Engineer: The target is a putative bacterial pre-16S rRNA nuclease, or possibly one domain of it: MRILALDLGEKRIGLAISDETQTIARGLHVHIRRSLERDLEYLKGVVKAEEVELVVVGLPVNMDGTLGPKAQEAFAFQRQLNEELKVPVEVFDERLTTAEAERVLLEADLSRQKRKGLRDQLAAVLILQGYLDRRRRSTVS

The starting binder is a nanobody: EVQLVESGGGLVQAGESLRLSCAASGSTYAYLVMGWYRQPPGKQREGVAAILLDGSTDYAESVKGRFAISKANAKNTVYLQMNSLRPEDTAVYYCKVIIIVGAYWGQGTQVTVSS

Structure prediction before any mutation:
Amino acid sequence: MRILALDLGEKRIGLAISDETQTIARGLHVHIRRSLERDLEYLKGVVKAEEVELVVVGLPVNMDGTLGPKAQEAFAFQRQLNEELKVPVEVFDERLTTAEAERVLLEADLSRQKRKGLRDQLAAVLILQGYLDRRRRSTVS
Amino acid sequence: EVQLVESGGGLVQAGESLRLSCAASGSTYAYLVMGWYRQPPGKQREGVAAILLDGSTDYAESVKGRFAISKANAKNTVYLQMNSLRPEDTAVYYCKVIIIVGAYWGQGTQVTVSS
């Protein structure tokens, strides 16, 4: 069974999916938001089709540790998903992936517009890979 | 260990085309960015083209409209189609891939464009 990560945006939801060993994250899709009902129906379909056992929602915590409006939206969405999906839904602090994102952006040597595009594509993948890597370290300790 | 195998270089005349390929293997992580760089004789290495996760592309201004980057996800292979080649495109061409834990380079393949 797999783990699905969500990067919640105002107009789009980025999706990343793990492999069956829950070791490697990959990009899955960018869903264009419609309504809460349409978005939930889409996500239910993905959870079933990909045999997802856990959903992780990125939590955009400010670097000083405070929760801004985007973090509050992520919590609200996680609660809605937890009500509608029949699998656990967790949040994951996105600050833990910042260094990796910056390194990838610097190494990519892209135009400003493409760098912004890469950042948008990376968000869900970095959330999921960070979550998987943290779980692996925690099971050792 | 990530390994990159480049091919497709050679000697061509101006106006002709070449297609470079780069097969990536050995990563347990997804390839986040795949791209091509070149080092002209006596000059610093410069970016040529990159392809992102969603298949969108970025090009150096000097090659826009002449070069096209593409990938085959099933093969972890990136291609550079180089059309309307000019003598100033003469360089060693390097494949580069980026995964979450690092960036990796191919050994380079020579492209020579004669006048």

Where does it sit?

Analyst: Mainly against target helices that present hydrophobic V104, L118 and L122 among polar R103, E107, K114 and Q121, with L110 and S111 on a connecting loop. All three CDRs take part. Numbering is sequential along each chain. Both the complexes and the binding outcomes are computed predictions, with nothing measured.

Engineer: Each variant builds on the incumbent, the best design so far. Take the binder swaps D54→G, D58→N and I100→V. In CDR2, D54 hydrogen-bonds to the target's Q121, and D58 meets L110, S111 and K114. In CDR3, I100 lies against E100 and L126, its backbone bonded to R103.

Analyst: Predicted affinity is lower, so the starting design stays. The variant has no reliable pose. Removing two charges and trimming a hydrophobic side chain could each matter.

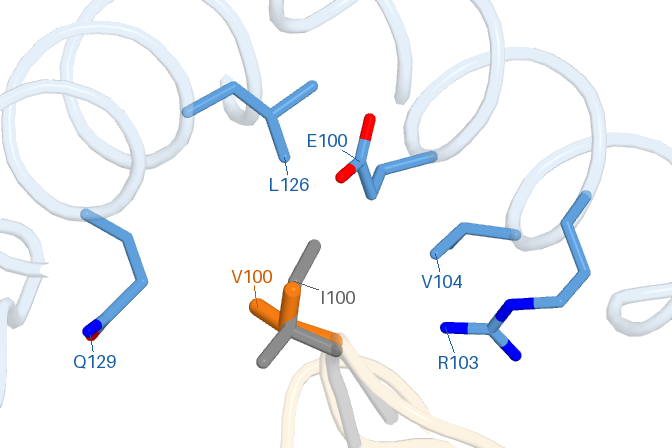
I100→V overlaid on the earlier pose near target E100, R103 and L126, with the old side chain gray, the new one orange and target residues blue. Dashes in these pictures mark polar contacts in a single prediction; some don't hold up in repeat predictions, and the text doesn't count them.

Engineer: What about L52→E, D54→S and G102→Q? CDR2's L52 rests on the target's L110, L118 and Q121, D54 bonds to Q121, and CDR3's G102 grazes R103.

Analyst: These are predicted to destabilize the complex, and no convincing placement emerges. A carboxylate between two target leucines is plausibly costly, though its effect isn't isolated.

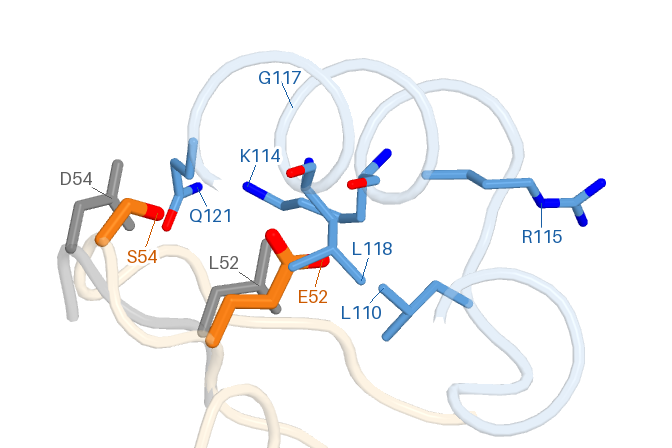
L52→E and D54→S overlaid on the earlier pose near target L110, L118 and Q121.

Engineer: Try L32→F with L53→I. L32, in CDR1, nestles against the target's V104 and L122, while L53, in CDR2, touches Q121.

Analyst: The pair lowers predicted affinity and leaves the pose uncertain. Both remain hydrophobic, so shape is the likely issue: phenylalanine is bulkier, and isoleucine branches nearer the backbone.

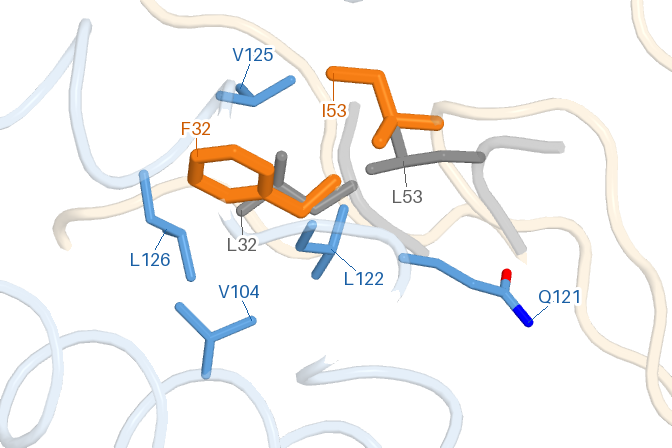
L32→F and L53→I beside target V104, Q121 and L122.

Engineer: And D54→H alone, replacing the aspartate that bonds to the target's Q121?

Analyst: That swap is predicted to destabilize the complex, with no dependable pose. Here the cost belongs to one position, perhaps because a ring fits poorly where a short acidic side chain sits.

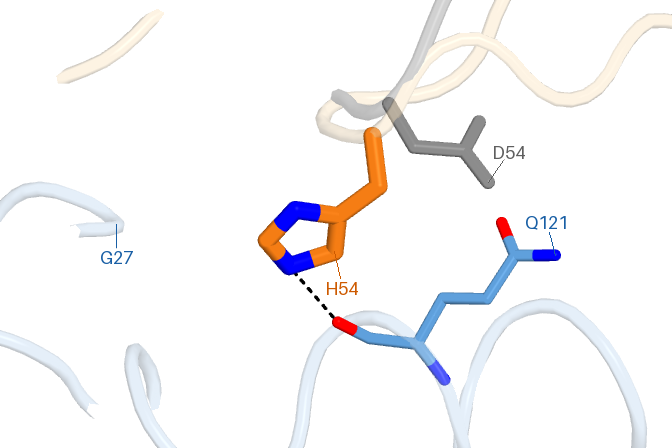
D54→H near target G27 and Q121.

Engineer: How about Y29→N, T57→Y and D58→L? CDR1's Y29 leans on the target's Q129, CDR2's T57 has a backbone hydrogen bond with K114, and D58 contacts L110, K114 and the S111 backbone.

Analyst: Predicted affinity falls, and the starting design remains the incumbent. The geometry is unresolved, but leucine's side chain cannot hydrogen-bond to S111, which may contribute.

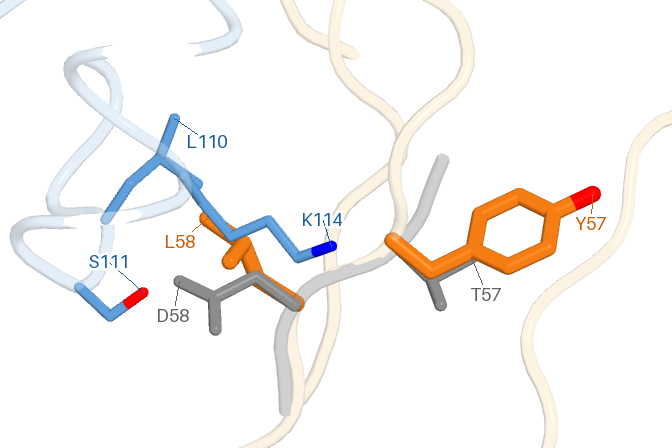
D58→L and T57→Y overlaid on the earlier pose near target L110, S111 and K114.

Engineer: Suppose T57→N and D58→E, at those same contacts, come with V101→K in CDR3, where valine brushes the target's R103.

Analyst: This is predicted to stabilize the complex and becomes the incumbent. E58 keeps the old contacts and adds a hydrogen bond to S111, while N57 and K101 touch the target only lightly. Binder Y29 gains a bond to D133, and L52 reaches K114. Glutamate's longer reach may help, but the three swaps share the credit.

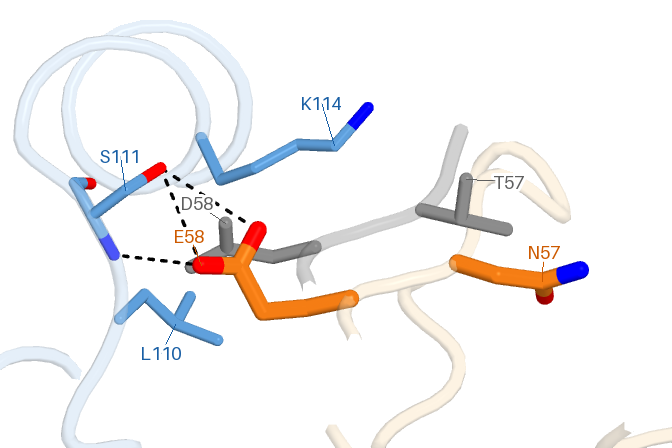
D58→E and T57→N beside target L110, S111 and K114.

Engineer: Now A30→I, L53→V and K101→E. CDR1's A30 skims the target's I24 and A25, and K101 skims R103. L53 now lies against L118, Q121 and L122, with a backbone bond to Q121.

Analyst: Predicted affinity is much lower, and the binder finds no clear pose. Valine may be too short to cover the target leucines, though added bulk at 30 or charge reversal at 101 could also be responsible.

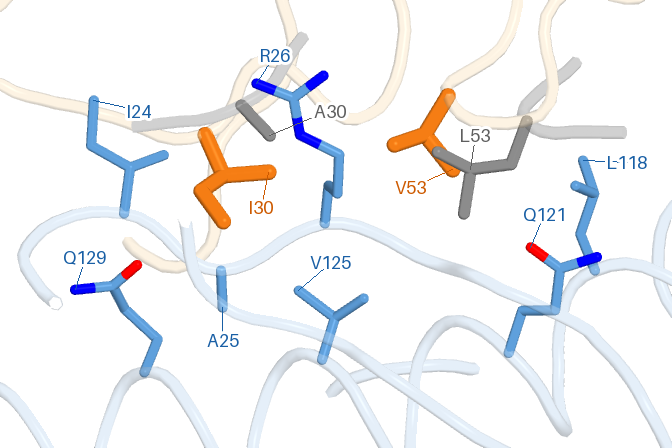
L53→V and A30→I near target I24, A25, L118 and Q121.

Engineer: What of T28→W and I100→S? CDR1's T28 just reaches the target's I24. I100 covers E100, L126 and Q129, and its backbone bonds to R103.

Analyst: They are predicted to destabilize the complex severely, leaving no trustworthy pose. Serine probably gives up hydrophobic contact with L126, and tryptophan may be hard to accommodate.

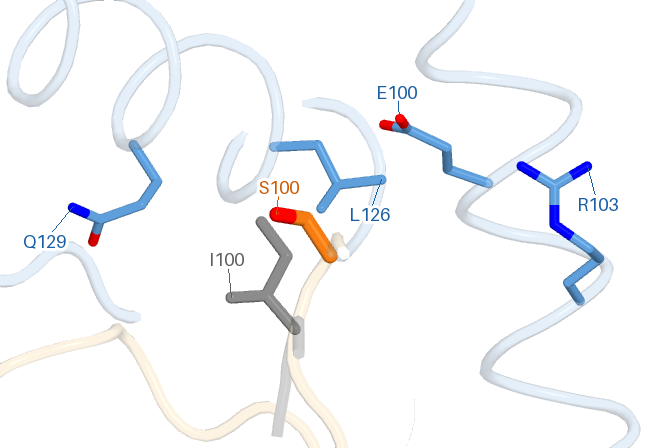
I100→S near target E100, R103, L126 and Q129.

Engineer: Consider L53→M alone, replacing the leucine against the target's L118, Q121 and L122.

Analyst: Predicted affinity is higher, and the swap is carried forward. M53 contacts Q121, L122 and now V125, although its L118 contact and backbone bond are gone and binder L52 leaves K114. A long, flexible side chain probably follows this helix face better.

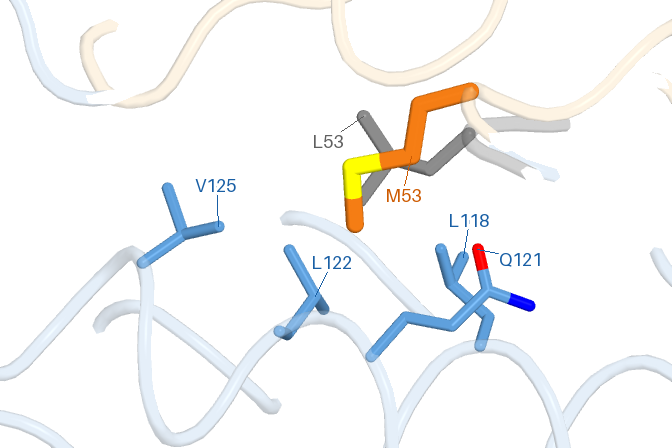
L53→M among target L118, Q121, L122 and V125.

Engineer: Then L32→I with L52→P? L32 sits on the target's V104 and L122, and L52 at this point on L110.

Analyst: Together they are predicted to stabilize the complex, giving a new incumbent. I32 keeps both partners, and P52 touches L110 and L118. Elsewhere, binder A30 gains R26, M53 regains L118, and S56 makes a backbone bond with K114. V33 loses L118, and D54 loses its side-chain bond and packing with Q121. Proline may set CDR2 in a better shape, but neither swap is tested alone.

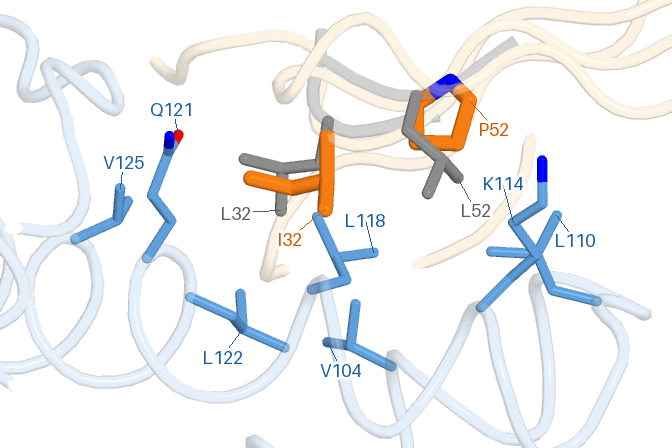
L32→I and L52→P near target V104, L110, L118 and L122.

Engineer: What happens with I32→P and G102→E? I32 holds the target's V104 and L122, while G102 has no consistent partner.

Analyst: Predicted affinity drops sharply, with no credible pose. Proline could distort CDR1 and cover less hydrophobic surface, and the new charge might add to the cost.

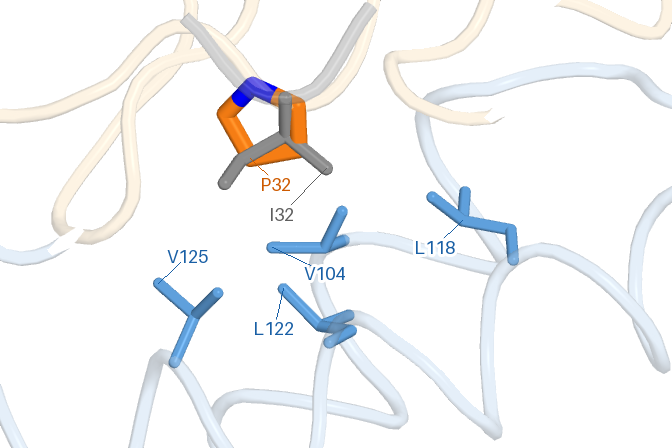
I32→P near target V104 and L122.

Engineer: In CDR3, take I99→T and G102→K. I99 only grazes the target's V104, and G102 still has no regular contact.

Analyst: Predicted affinity rises, so this takes over as incumbent. T99 and K102 make only faint contact, with V104 and R103 respectively. Binder K96 gains a salt bridge with E107, and K101 a backbone bond with R103. The benefit may be indirect, through how the loop sits.

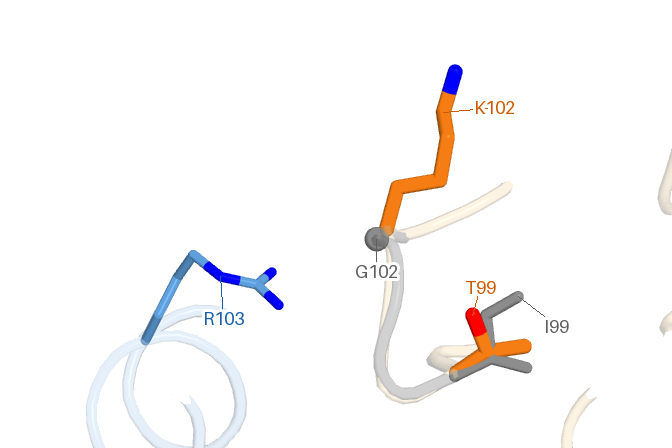
I99→T and G102→K near target R103.

Engineer: And S27→E with P52→V? CDR1's S27 brushes the target's I24, and P52 rests on L110 and L118.

Analyst: The combination is predicted to destabilize the complex. E27 has no lasting contact, and V52 hardly reaches either leucine. That suggests proline's shape matters beyond being hydrophobic, although E27 may contribute.

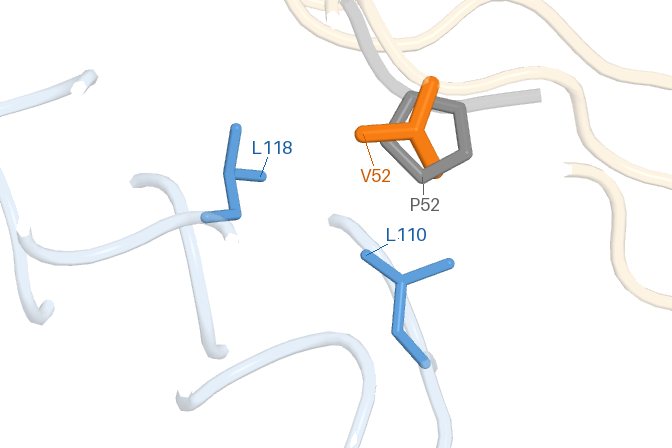
P52→V beside target L110 and L118.

Engineer: Try S56→R and K96→Q. CDR2's S56 lies against the target's K114. CDR3's K96 forms salt bridges with E107 and D109 and bonds to the E107 backbone.

Analyst: A large loss in affinity is predicted. R56 makes a backbone bond with K114, but Q96 only skims E107 and A108. Hydrogen bonds from binder framework Y37 to D109 and from N57 to K114 also vanish. Losing the positive charge beside two acids is the likeliest cause, though arginine near K114 could hurt too.

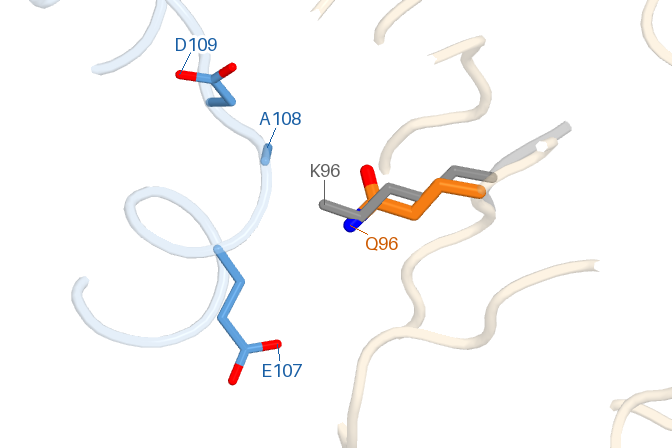
K96→Q near target E107, A108 and D109.

Engineer: How do D54→Q and S56→D fare? D54 now rests on the target's L118, and S56 on K114.

Analyst: They are predicted to destabilize the complex greatly. Q54 shifts to Q121, D56 scarcely meets K114 despite their opposite charges, and binder P52 loses L110. CDR2 seems to seat less well.

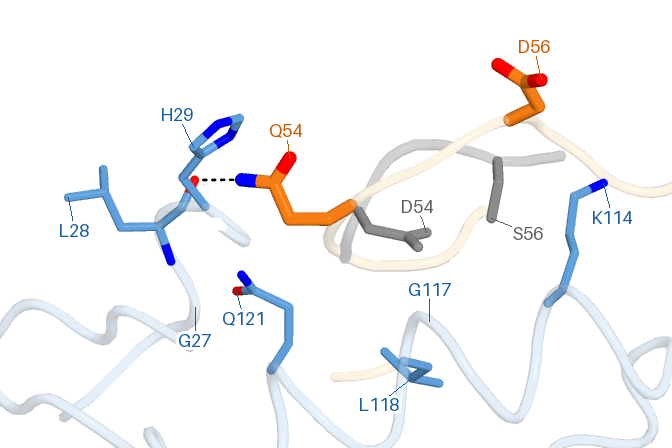
D54→Q and S56→D near target K114, L118 and Q121.

Engineer: What about D54→Y with E58→A? D54 touches the target's L118, while E58 contacts L110 and S111 and bonds to the S111 backbone.

Analyst: Predicted affinity is far lower. Y54 lies on G117 and Q121, and A58 on K114. Binder S56 trades packing for a hydrogen bond with K114, and P52 again loses L110. Weaker engagement of the target's L110 and S111 may explain the drop.

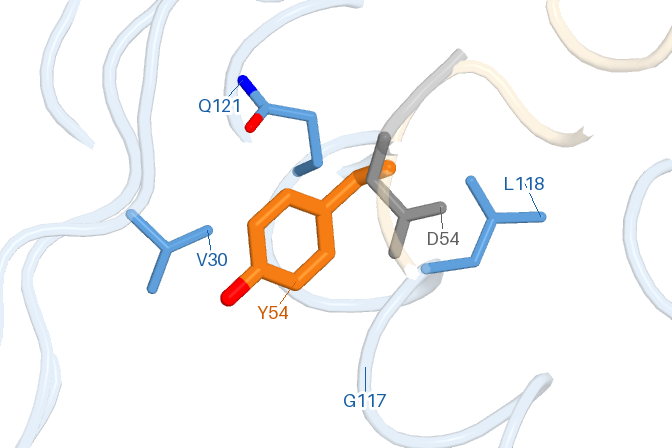
D54→Y near target G117, L118 and Q121.

Engineer: Take S56→N and T99→V. S56 sits against the target's K114, and T99 lightly touches V104.

Analyst: This variant is predicted to destabilize the complex markedly. N56 stays on K114, and V99 has no stable contact. Binder Y29 gains a bond to D133, while E58 exchanges its S111 backbone bond for a salt bridge with K114. That exchange may be unfavorable, but the contacts don't explain so large a loss.

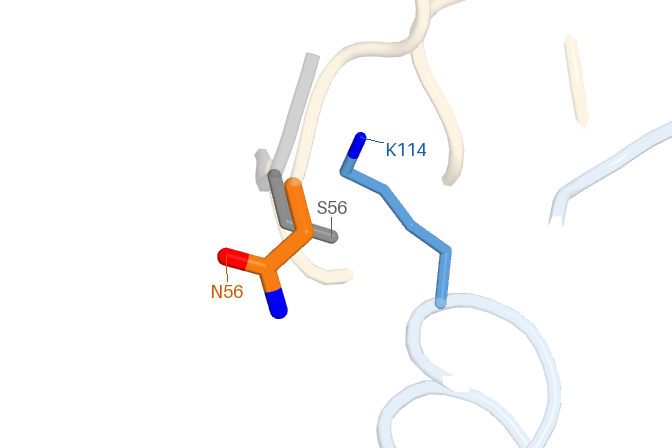
S56→N beside target K114.

Engineer: And S56→Q with K101→R? S56 contacts the target's K114, and K101's backbone bonds to R103.

Analyst: Predicted affinity is lower, so the incumbent stands. Q56 still meets K114, and R101 keeps the backbone bond while adding salt bridges with E100 and D133. The contacts leave this loss unexplained, though exposed salt bridges often yield little because they compete with water.

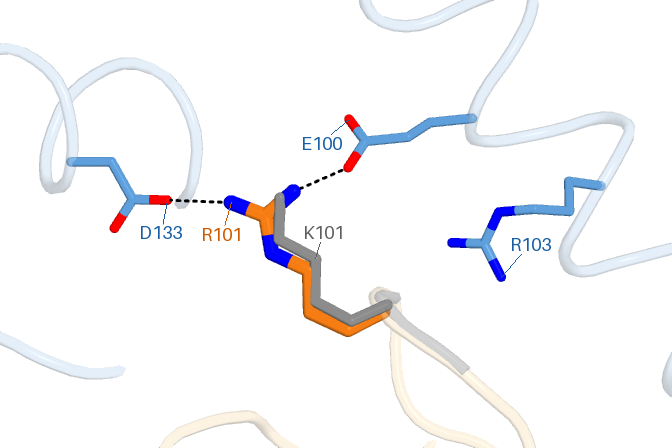
K101→R among target E100, R103 and D133.

Engineer: Which design comes out best overall?

Analyst: The one carrying L32→I, L52→P, L53→M, T57→N, D58→E, I99→T, V101→K and G102→K. Its predicted affinity is far higher than the start's, with moderate confidence in the modeled interface: EVQLVESGGGLVQAGESLRLSCAASGSTYAYIVMGWYRQPPGKQREGVAAIPMDGSNEYAESVKGRFAISKANAKNTVYLQMNSLRPEDTAVYYCKVITIKKAYWGQGTQVTVSS

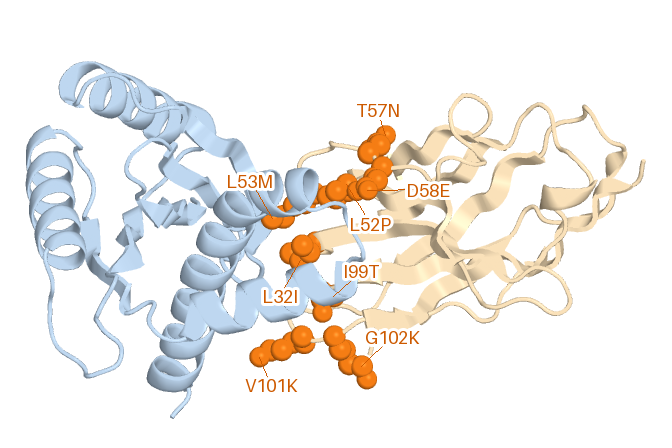
The whole final complex, with the target pale blue, the binder pale orange and side chains that differ from the start as orange spheres.

Engineer: So what does this target want from a binder?

Analyst: The predictions favor well-fitted hydrophobic side chains: binder I32 on the target's V104 and L122, P52 on L110 and L118, I100 on L126, and flexible M53 reaching V125. Only methionine's gain is isolated. Around these, they favor a positive K96 facing E107 and D109, an acidic E58 bonding to S111, and CDR3 backbone bonds to R103. Polar T99 and lysines at 101 and 102 accompany gains with little side-chain contact.

They also favor keeping D54 and S56 short and polar, since every variant replacing either fares worse. Mostly on the evidence of combined swaps, avoid phenylalanine or proline at 32, glutamate or valine at 52, isoleucine or valine at 53, smaller residues at 100, and neutralizing 58 or 96. Extra salt bridges alone do not ensure higher predicted affinity.